# Reshaping a minibinder against a putative DNA alkylation repair enzyme

The target, a putative bacterial DNA alkylation repair enzyme: MKDFDRCIRMLDEFLPYVDNWATCDQMTVRMFRKNTDRLLPHVRRWLDSDHTYTVRYAIGCLMNCYLDDEFRGEYPQMAAHADNGEYYVSMMTAWYFATALAKQYDAAIPFIEQRRLRPETHRRTIQKAIESFRITDQQKQYLRTLR

The starting design, a 94-residue minibinder: MSEEDEELKAEIRKLLDEAAEENESDSELMKIMRKIYDKFDDNNVSKKRQKKILESLMDEFESEGSSDIIKLIVIILLEALSDEELYDLIMSAN

In silico complex, binder last:
């Protein structure tokens, strides 16, 4: 447990200095998946950051830790709201929604049907979902109609 | 890597293991990271060789299933090799 707090403090200290997507995506903390209740307040705080890679990291946490048993219906809106149009935020948001379409289809599909994402994120989401082995051919065909 | 680089890698690994085992504040972790760069400077190690050594350590830590904190520290050290602002932050420890 002390390692959890140490990782949070390290991330808070160093995320503002991250200036590329590769470093951001490599800063994984495996114990977060087993500590989702403790993690959530920090994810909410990071989503509110004005730093591109801090927001990207937070959306990545939503994707990696909050799409299985820990999923709640409010999380897709949190990811969509955090998408500020920056290229690397949009790419992670699209990755999040493509994964959500595979794991939580009923909660995610309204965002595509109602065009609740930024245009570029919408297109990227559908492209990533169509490329996914976890989405059925019928779902892919439907998603193509929503481009 | 040379035999000299392997000996230096072992010394740096000891510092990283110390950081992972200590119940340290953020400032103590930064001091350890600064010590690692001081060892590179003392041995006149180019940034290219520093990167190679740190990547080799990261490969070892991943294969061993090392703690999240040690891997996170190595990632930050790698980033600072090309991020002057981050490097300056680390080197300002104490």
């Amino acid at each position: 447990m002390k390692d959890f707090d140490r990782c949070i403090r390290m991330l808070d200290e160093f995320l503002p200095y991250v200036d590329n997507w590769a470093t951001c995506d490599q800063m994984t903390v495996r114990m977060f998946r087993k500590n989702t209740d403790r993690l959530l307040p920090h994810v909410r705080r990071w989503l509110d950051s004005d730093h591109t890679y801090t927001v990207r990291y937070a959306i990545g946490c939503l994707m990696n830790c909050y799409l299985d048993d820990e999923f709640r219906g409010e999380y897709p809106q949190m990811a969509a709201h955090a998408d500020n149009g920056e290229y690397y935020v949009s790419m992670m948001t699209a990755w999040y929604f493509a994964t959500a379409l595979a794991k939580q289809y009923d909660a995610a599909i309204p965002f595509i049907e109602q065009r609740r994402l930024r245009p570029e994120t919408h297109r990227r989401t559908i492209q990533k979902a169509i490329e996914s082995f976890r989405i059925t051919d019928q779902q892919k065909q439907y998603l193509r109609t929503l481009r | 890597m040379s035999e000299e680089d392997e000996e230096l890698k072992a010394e740096i690994r000891k510092l990283l293991d110390e950081a992972a085992e200590e119940n340290e504040s953020d400032s103590e972790l930064m001091k350890i990271m600064r010590k690692i760069y001081d060892k590179f400077d003392d041995n006149n190690v180019s940034k290219k060789r520093q990167k190679k050594i740190l990547e080799s350590l990261m490969d070892e830590f991943e294969s061993e299933g090392s703690s999240d904190i040690i891997k996170l520290i190595v990632i930050i050290l790698l980033e600072a090799l090309s991020d002057e602002e981050l490097y300056d932050l680390i080197m300002s420890a104490n």

The site is mostly helical. The target's Cys7, Met10, Leu11, Phe14, Tyr17 and Met27 form a hydrophobic surface, bordered by charged residues such as Arg6, Arg9, Glu13, Asp19 and Arg30. Binder helix 4 lies across it, with helices 2 and 5 alongside and the end of helix 1 near target Arg6.

All structures and binding effects here are inferred by computation, not observed. Each mutant is made from the working design, the best so far, and compared with it.

## Helix 4 near target Thr23

Together, Ile75→Gly and Glu79→Ile render the binder less potent in the prediction. Binder Ile75 rests against target Gln26 and Met27, whereas glycine only grazes target Thr23. Ile79 finds nonpolar contact with target Tyr17 and Val18 but cannot make the glutamate's hydrogen bonds to target Asn20 and Thr23. Either loss could be responsible, and neither change is kept.

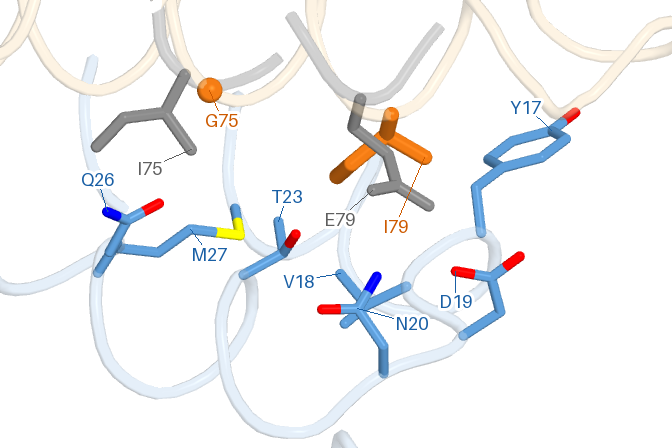
Ile75→Gly and Glu79→Ile near target Tyr17, Thr23 and Met27, with old side chains gray, new ones orange and target residues blue. In every panel, a dashed line is a polar contact in that particular model; the text counts only contacts that most of the models share.

## The loop after helix 1

If we introduce Glu24→Leu, the model predicts tighter binding. This loop position is peripheral: glutamate brushes target Arg9, and leucine brushes target Arg6. Elsewhere, the backbone of binder Glu21 gains a hydrogen bond to target Arg6, binder Asn23 bonds to target Lys2, and binder Ile73 meets target Met10. The benefit may therefore come from how the loop and its surroundings settle. Leu24 joins the working design.

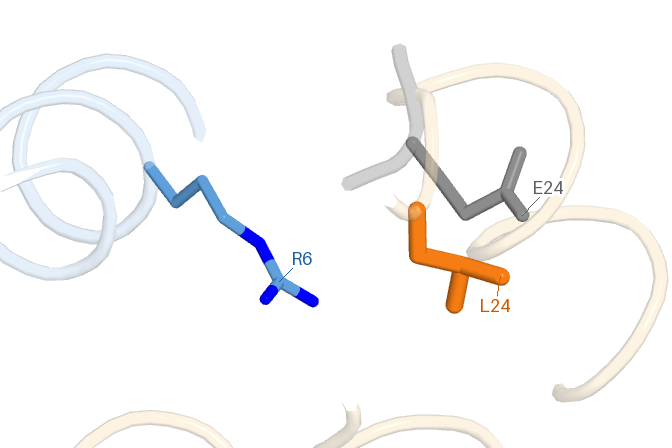
Glu24→Leu beside target Arg6.

If the binder takes on Leu24→Phe, its predicted engagement with the target is impaired. The ring makes the same glancing contact with target Arg6, and binder Asn23 loses its bond to target Lys2. The contacts explain little, but extra hydrophobic bulk seems to bring no benefit. Leucine stays.

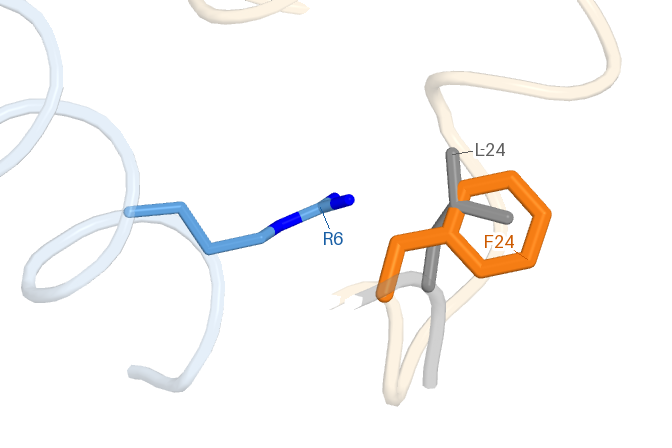
Leu24→Phe next to target Arg6.

## Charged residues on helices 4 and 2

The Asp68→Glu variant shows reduced binding in the model. On helix 4, Asp68 hydrogen-bonds to the backbone of target Arg30 and Met31 and, in this working design, forms a salt bridge with that arginine. Glutamate keeps the Arg30 backbone bond, and its own backbone bonds to target Asp3, but the Met31 bond and the salt bridge disappear. An extra methylene probably carries the carboxylate past its best position, so aspartate is retained.

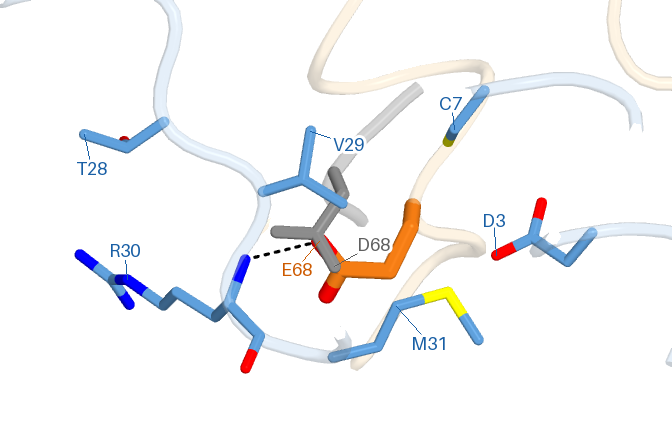
Asp68→Glu with target Asp3, Val29, Arg30 and Met31.

The Asp26→Arg mutant should bind less avidly than the working design, by the prediction. Asp26, on helix 2, lies against target Arg9 and forms a salt bridge with it. Arginine pairs with target Glu13 instead. That appears to be a poor trade, perhaps because it also brings positive charge near target Arg9, and it is not adopted.

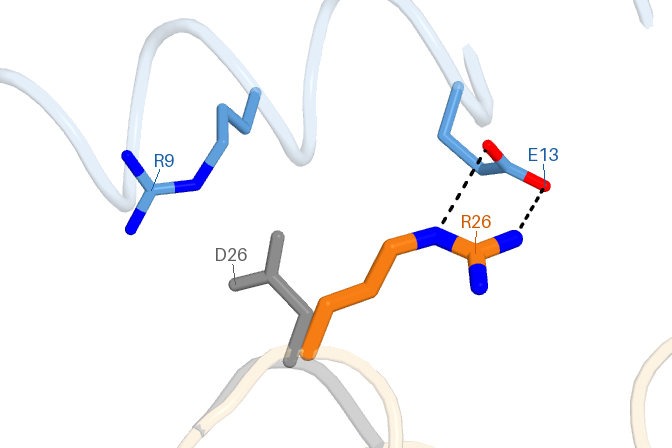
Asp26→Arg with target Arg9 and Glu13.

## The hydrophobic surface around target Met10

Ile73→Tyr renders the binder less potent, as modelled. Both side chains touch target Met10 from helix 4, so the direct contact does not explain the result. The larger ring may disturb the nearby loop, where binder Glu22 replaces Glu21 in bonding to target Arg6. Isoleucine remains.

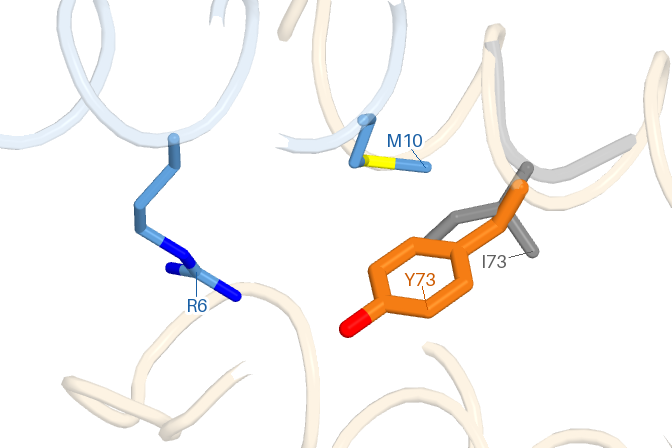
Ile73→Tyr near target Arg6 and Met10.

If we introduce Leu72→Met, we can expect much looser binding. Binder Leu72 sits in the middle of the hydrophobic surface, among target Cys7, Met10, Leu11 and Met27. Methionine keeps Met10 and Leu11 but loses Cys7 and Met27, and binder Ile69 also comes away from target Met10. Hydrophobicity alone seems insufficient where the branched shape of leucine fits so well. The change is discarded.

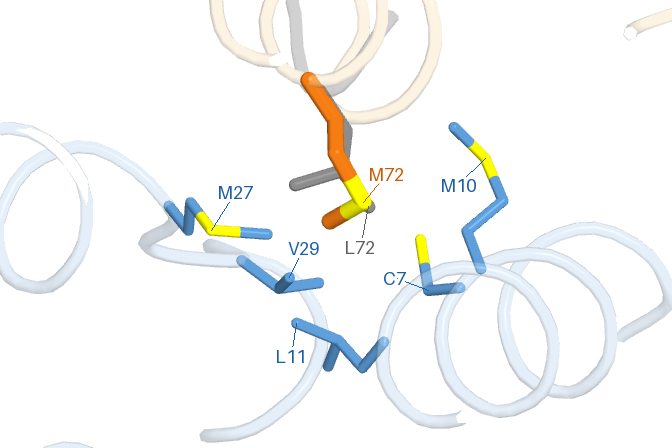
Leu72→Met among target Cys7, Met10, Leu11 and Met27.

If the binder takes on Met33→Val and Ile69→Val, its engagement is predicted to suffer. Met33 reaches from helix 2 to target Phe14, while Val33 finds no lasting contact. Ile69 spans target Arg6, Cys7 and Met10, while Val69 retains only Arg6. Both shorter side chains leave hydrophobic surface uncovered, though their costs cannot be separated. Neither is carried forward.

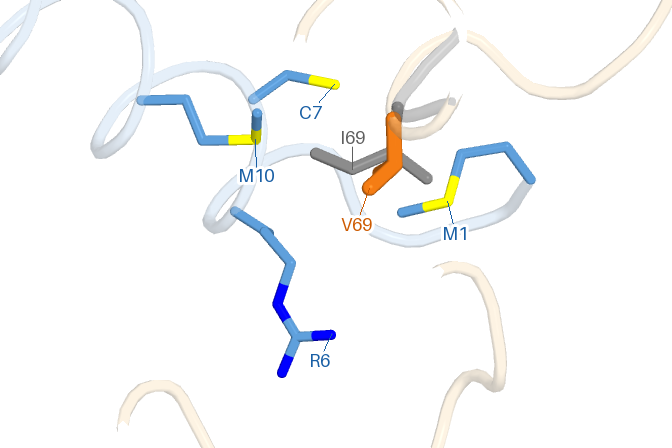
Ile69→Val near target Arg6, Cys7 and Met10.

## The edge around target Tyr17

The Asp83→Asn variant shows improved binding in the calculation. Asp83, in the loop between helices 4 and 5, holds a negative charge close to target Asp19. Asparagine is similar in size but neutral, and it hydrogen-bonds to the backbone of target Tyr17. Exchanging a likely repulsion for a hydrogen bond plausibly accounts for the gain, and Asn83 enters the working design.

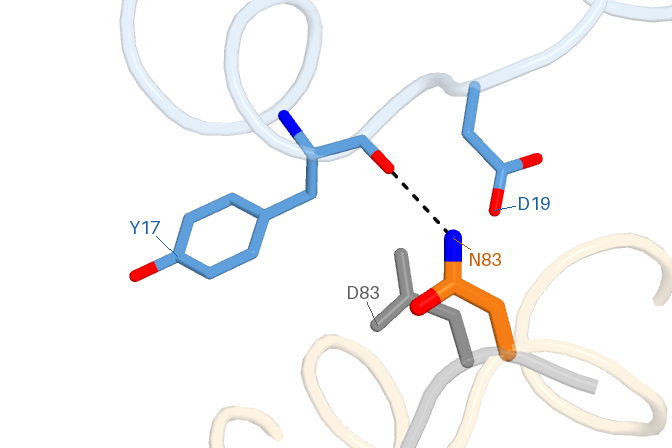
Asp83→Asn with target Tyr17 and Asp19.

The double mutant Glu85→Pro with Leu89→Arg is expected to bind more avidly than the working design. Both positions belong to helix 5 and touch target Tyr17 before and after. Arg89 gives up the leucine's contact with target Phe14 but forms a salt bridge with target Glu13. Pro85 removes a negative charge and may stiffen the start of the helix. Binder Asn23 loses its bond to target Lys2 here too, which suggests that bond is dispensable. Both changes are kept, and the credit belongs to the pair.

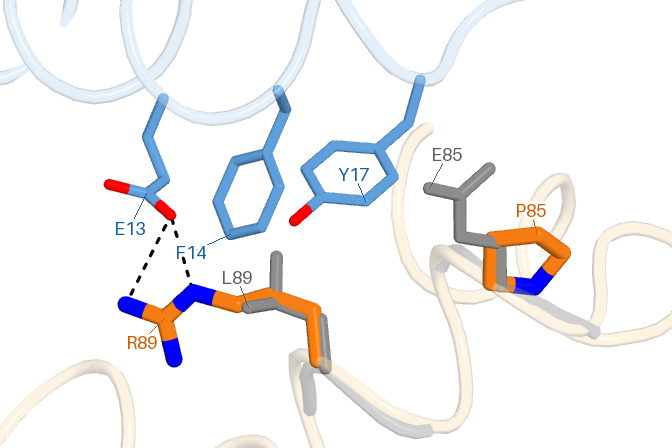
Glu85→Pro and Leu89→Arg with target Glu13, Phe14 and Tyr17.

## Along helix 4 and its neighbours

Leu72→Ser with Ile90→Val renders the binder far less potent in the model. Small, polar Ser72 only skims target Cys7 and Val29, vacating the space leucine fills. Val90, on helix 5, makes fuller contact with target Phe14 than isoleucine does. The contacts point toward position 72, although this pair cannot prove it. Both changes are dropped.

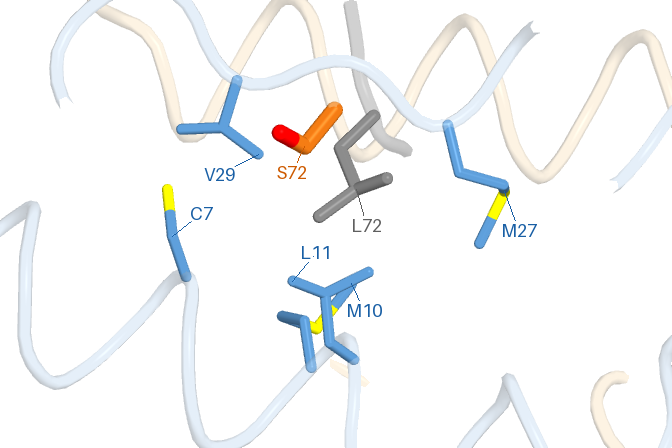
Leu72→Ser among target Cys7, Met10, Leu11, Met27 and Val29.

If we introduce Leu72→Thr alone, the prediction is much looser binding. Like serine, threonine makes only slight contact with target Cys7 and Val29, and binder Ile73 loses hold of target Met10. A small polar residue at this position is thus enough to cause a large predicted loss. Leucine stays.

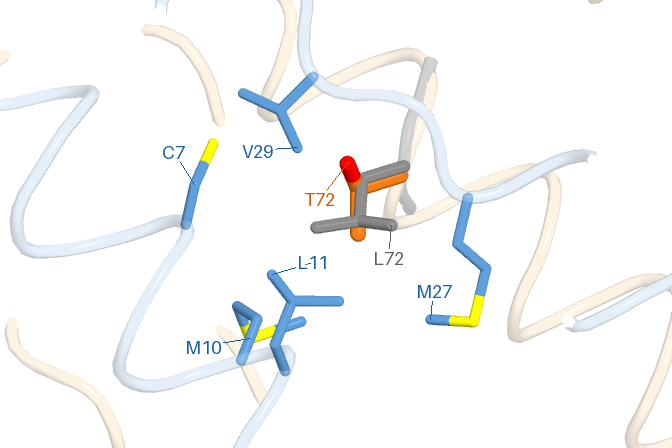
Leu72→Thr with target Cys7, Met10, Leu11, Met27 and Val29.

If the binder takes on Asp68→Glu and Ile75→Tyr, its computed engagement is severely impaired. Glu68 again lacks the hydrogen bond to the backbone of target Met31. Tyr75 touches target Gln26 and Met27, just as isoleucine does. The drop exceeds that for Glu68 alone, hinting that the bulky ring adds a cost, but the earlier comparison used a different working design. Neither change is kept.

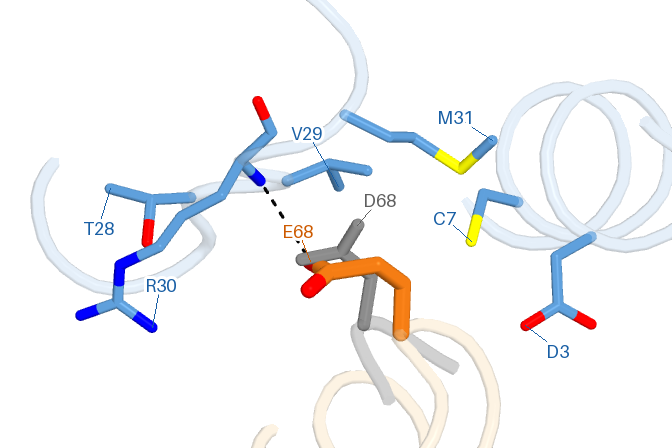
Asp68→Glu beside target Asp3, Val29, Arg30 and Met31.

The Glu79→Gln variant shows reduced binding in the prediction. Glutamine removes a negative charge near target Asp19 and bonds to the backbone of target Tyr17, much as binder Asn83 does. Here, however, the glutamate's hydrogen bonds to target Asn20 and Thr23 are lost, as they are with isoleucine. Those bonds seem to outweigh the repulsion, so Glu79 remains.

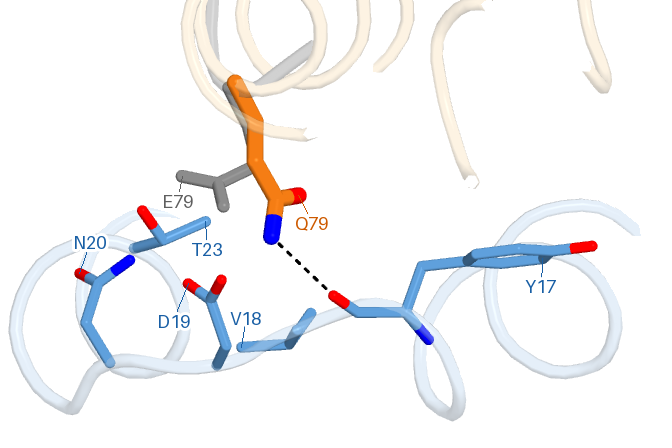
Glu79→Gln near target Tyr17, Asp19, Asn20 and Thr23.

The Ile76→Val mutant should, by the model, bind about as well as the working design. Valine still reaches target Phe14, which may be all this position needs, although binder Leu29 slips off target Met10. With no clear gain, isoleucine is retained.

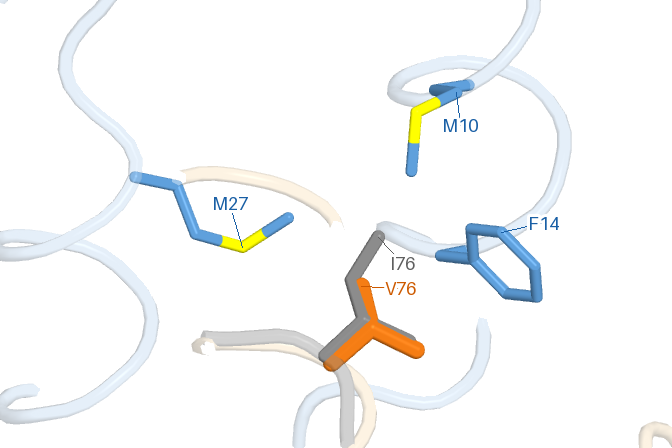
Ile76→Val with target Met10, Phe14 and Met27.

## Contacts near target Arg6 and Cys7

Leu24→Lys with Leu72→Phe renders the binder less potent, as computed. Lys24 only brushes target Arg6, but brings a positive charge near it. Phe72 keeps target Met10, Leu11 and Met27 while losing Cys7. The predicted loss is smaller than with methionine, serine or threonine at 72, perhaps because the ring covers more of the pocket. Either change could contribute, and both are set aside.

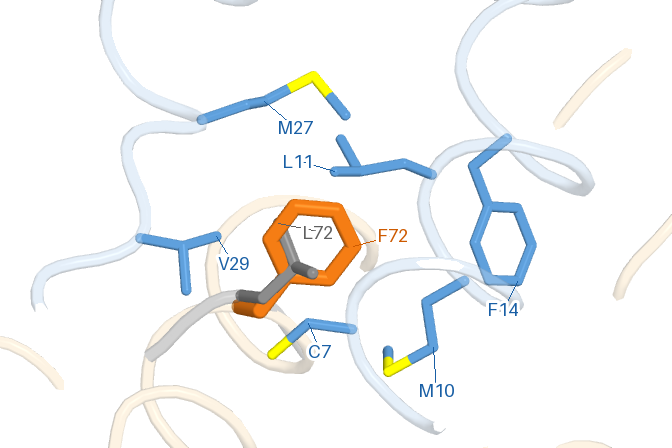
Leu72→Phe among target Cys7, Met10, Leu11 and Met27.

If we introduce Glu21→His, predicted binding holds roughly steady. This loop residue bonds to target Arg6 through its backbone, which histidine can do equally well. Binder Asn23 regains its bond to target Lys2 with no clear benefit, and Glu21 stays.

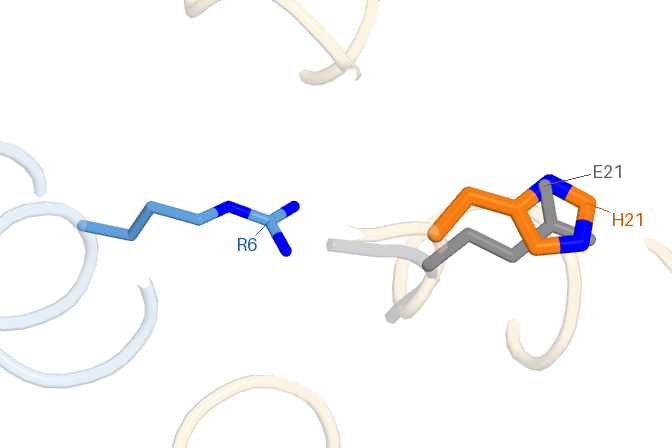
Glu21→His beside target Arg6.

## What this target wants

The best design carries Glu24→Leu, Asp83→Asn, Glu85→Pro and Leu89→Arg. It is predicted to bind far better than the starting design, and its interface is modelled with confidence.

Its sequence: MSEEDEELKAEIRKLLDEAAEENLSDSELMKIMRKIYDKFDDNNVSKKRQKKILESLMDEFESEGSSDIIKLIVIILLEALSNEPLYDRIMSAN

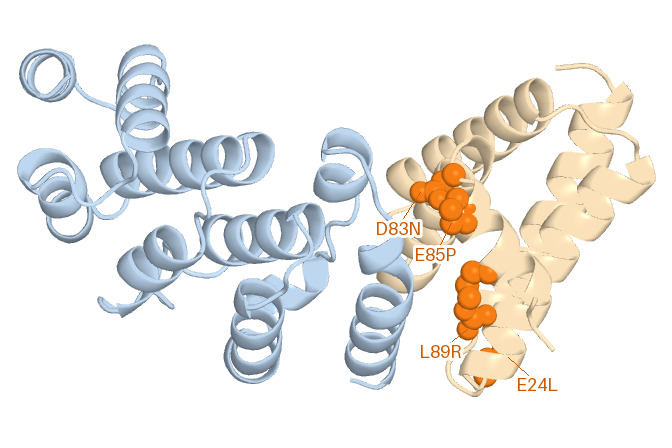
The whole final complex, with the target pale blue, the binder pale orange and side chains that differ from the start as orange spheres.

The predictions favor a closely fitted hydrophobic centre on binder helix 4. Leu72 matters most, filling the space among target Cys7, Met10, Leu11 and Met27. Isoleucines at 69, 73 and 75 surround it, and isoleucine or valine at 76 joins binder Met33 against target Phe14.

Around that centre, they favor precisely placed polar groups: binder Asp68 for the backbone of target Arg30 and Met31, Glu79 for target Asn20 and Thr23, and Asp26 for target Arg9. Near target Tyr17, they prefer neutral Asn83 and the pairing of Pro85 with Arg89, which reaches target Glu13. The binder's first loop holds target Arg6 through backbone bonds, tolerates histidine at 21 and fares best with leucine at 24.

The predictions argue against replacing Leu72, placing aromatic rings at 24 or 73, lengthening Asp68, reversing the charge at 26, or shortening Met33 and Ile69 together. They also discourage removing a like charge when, as at Glu79, useful hydrogen bonds go with it.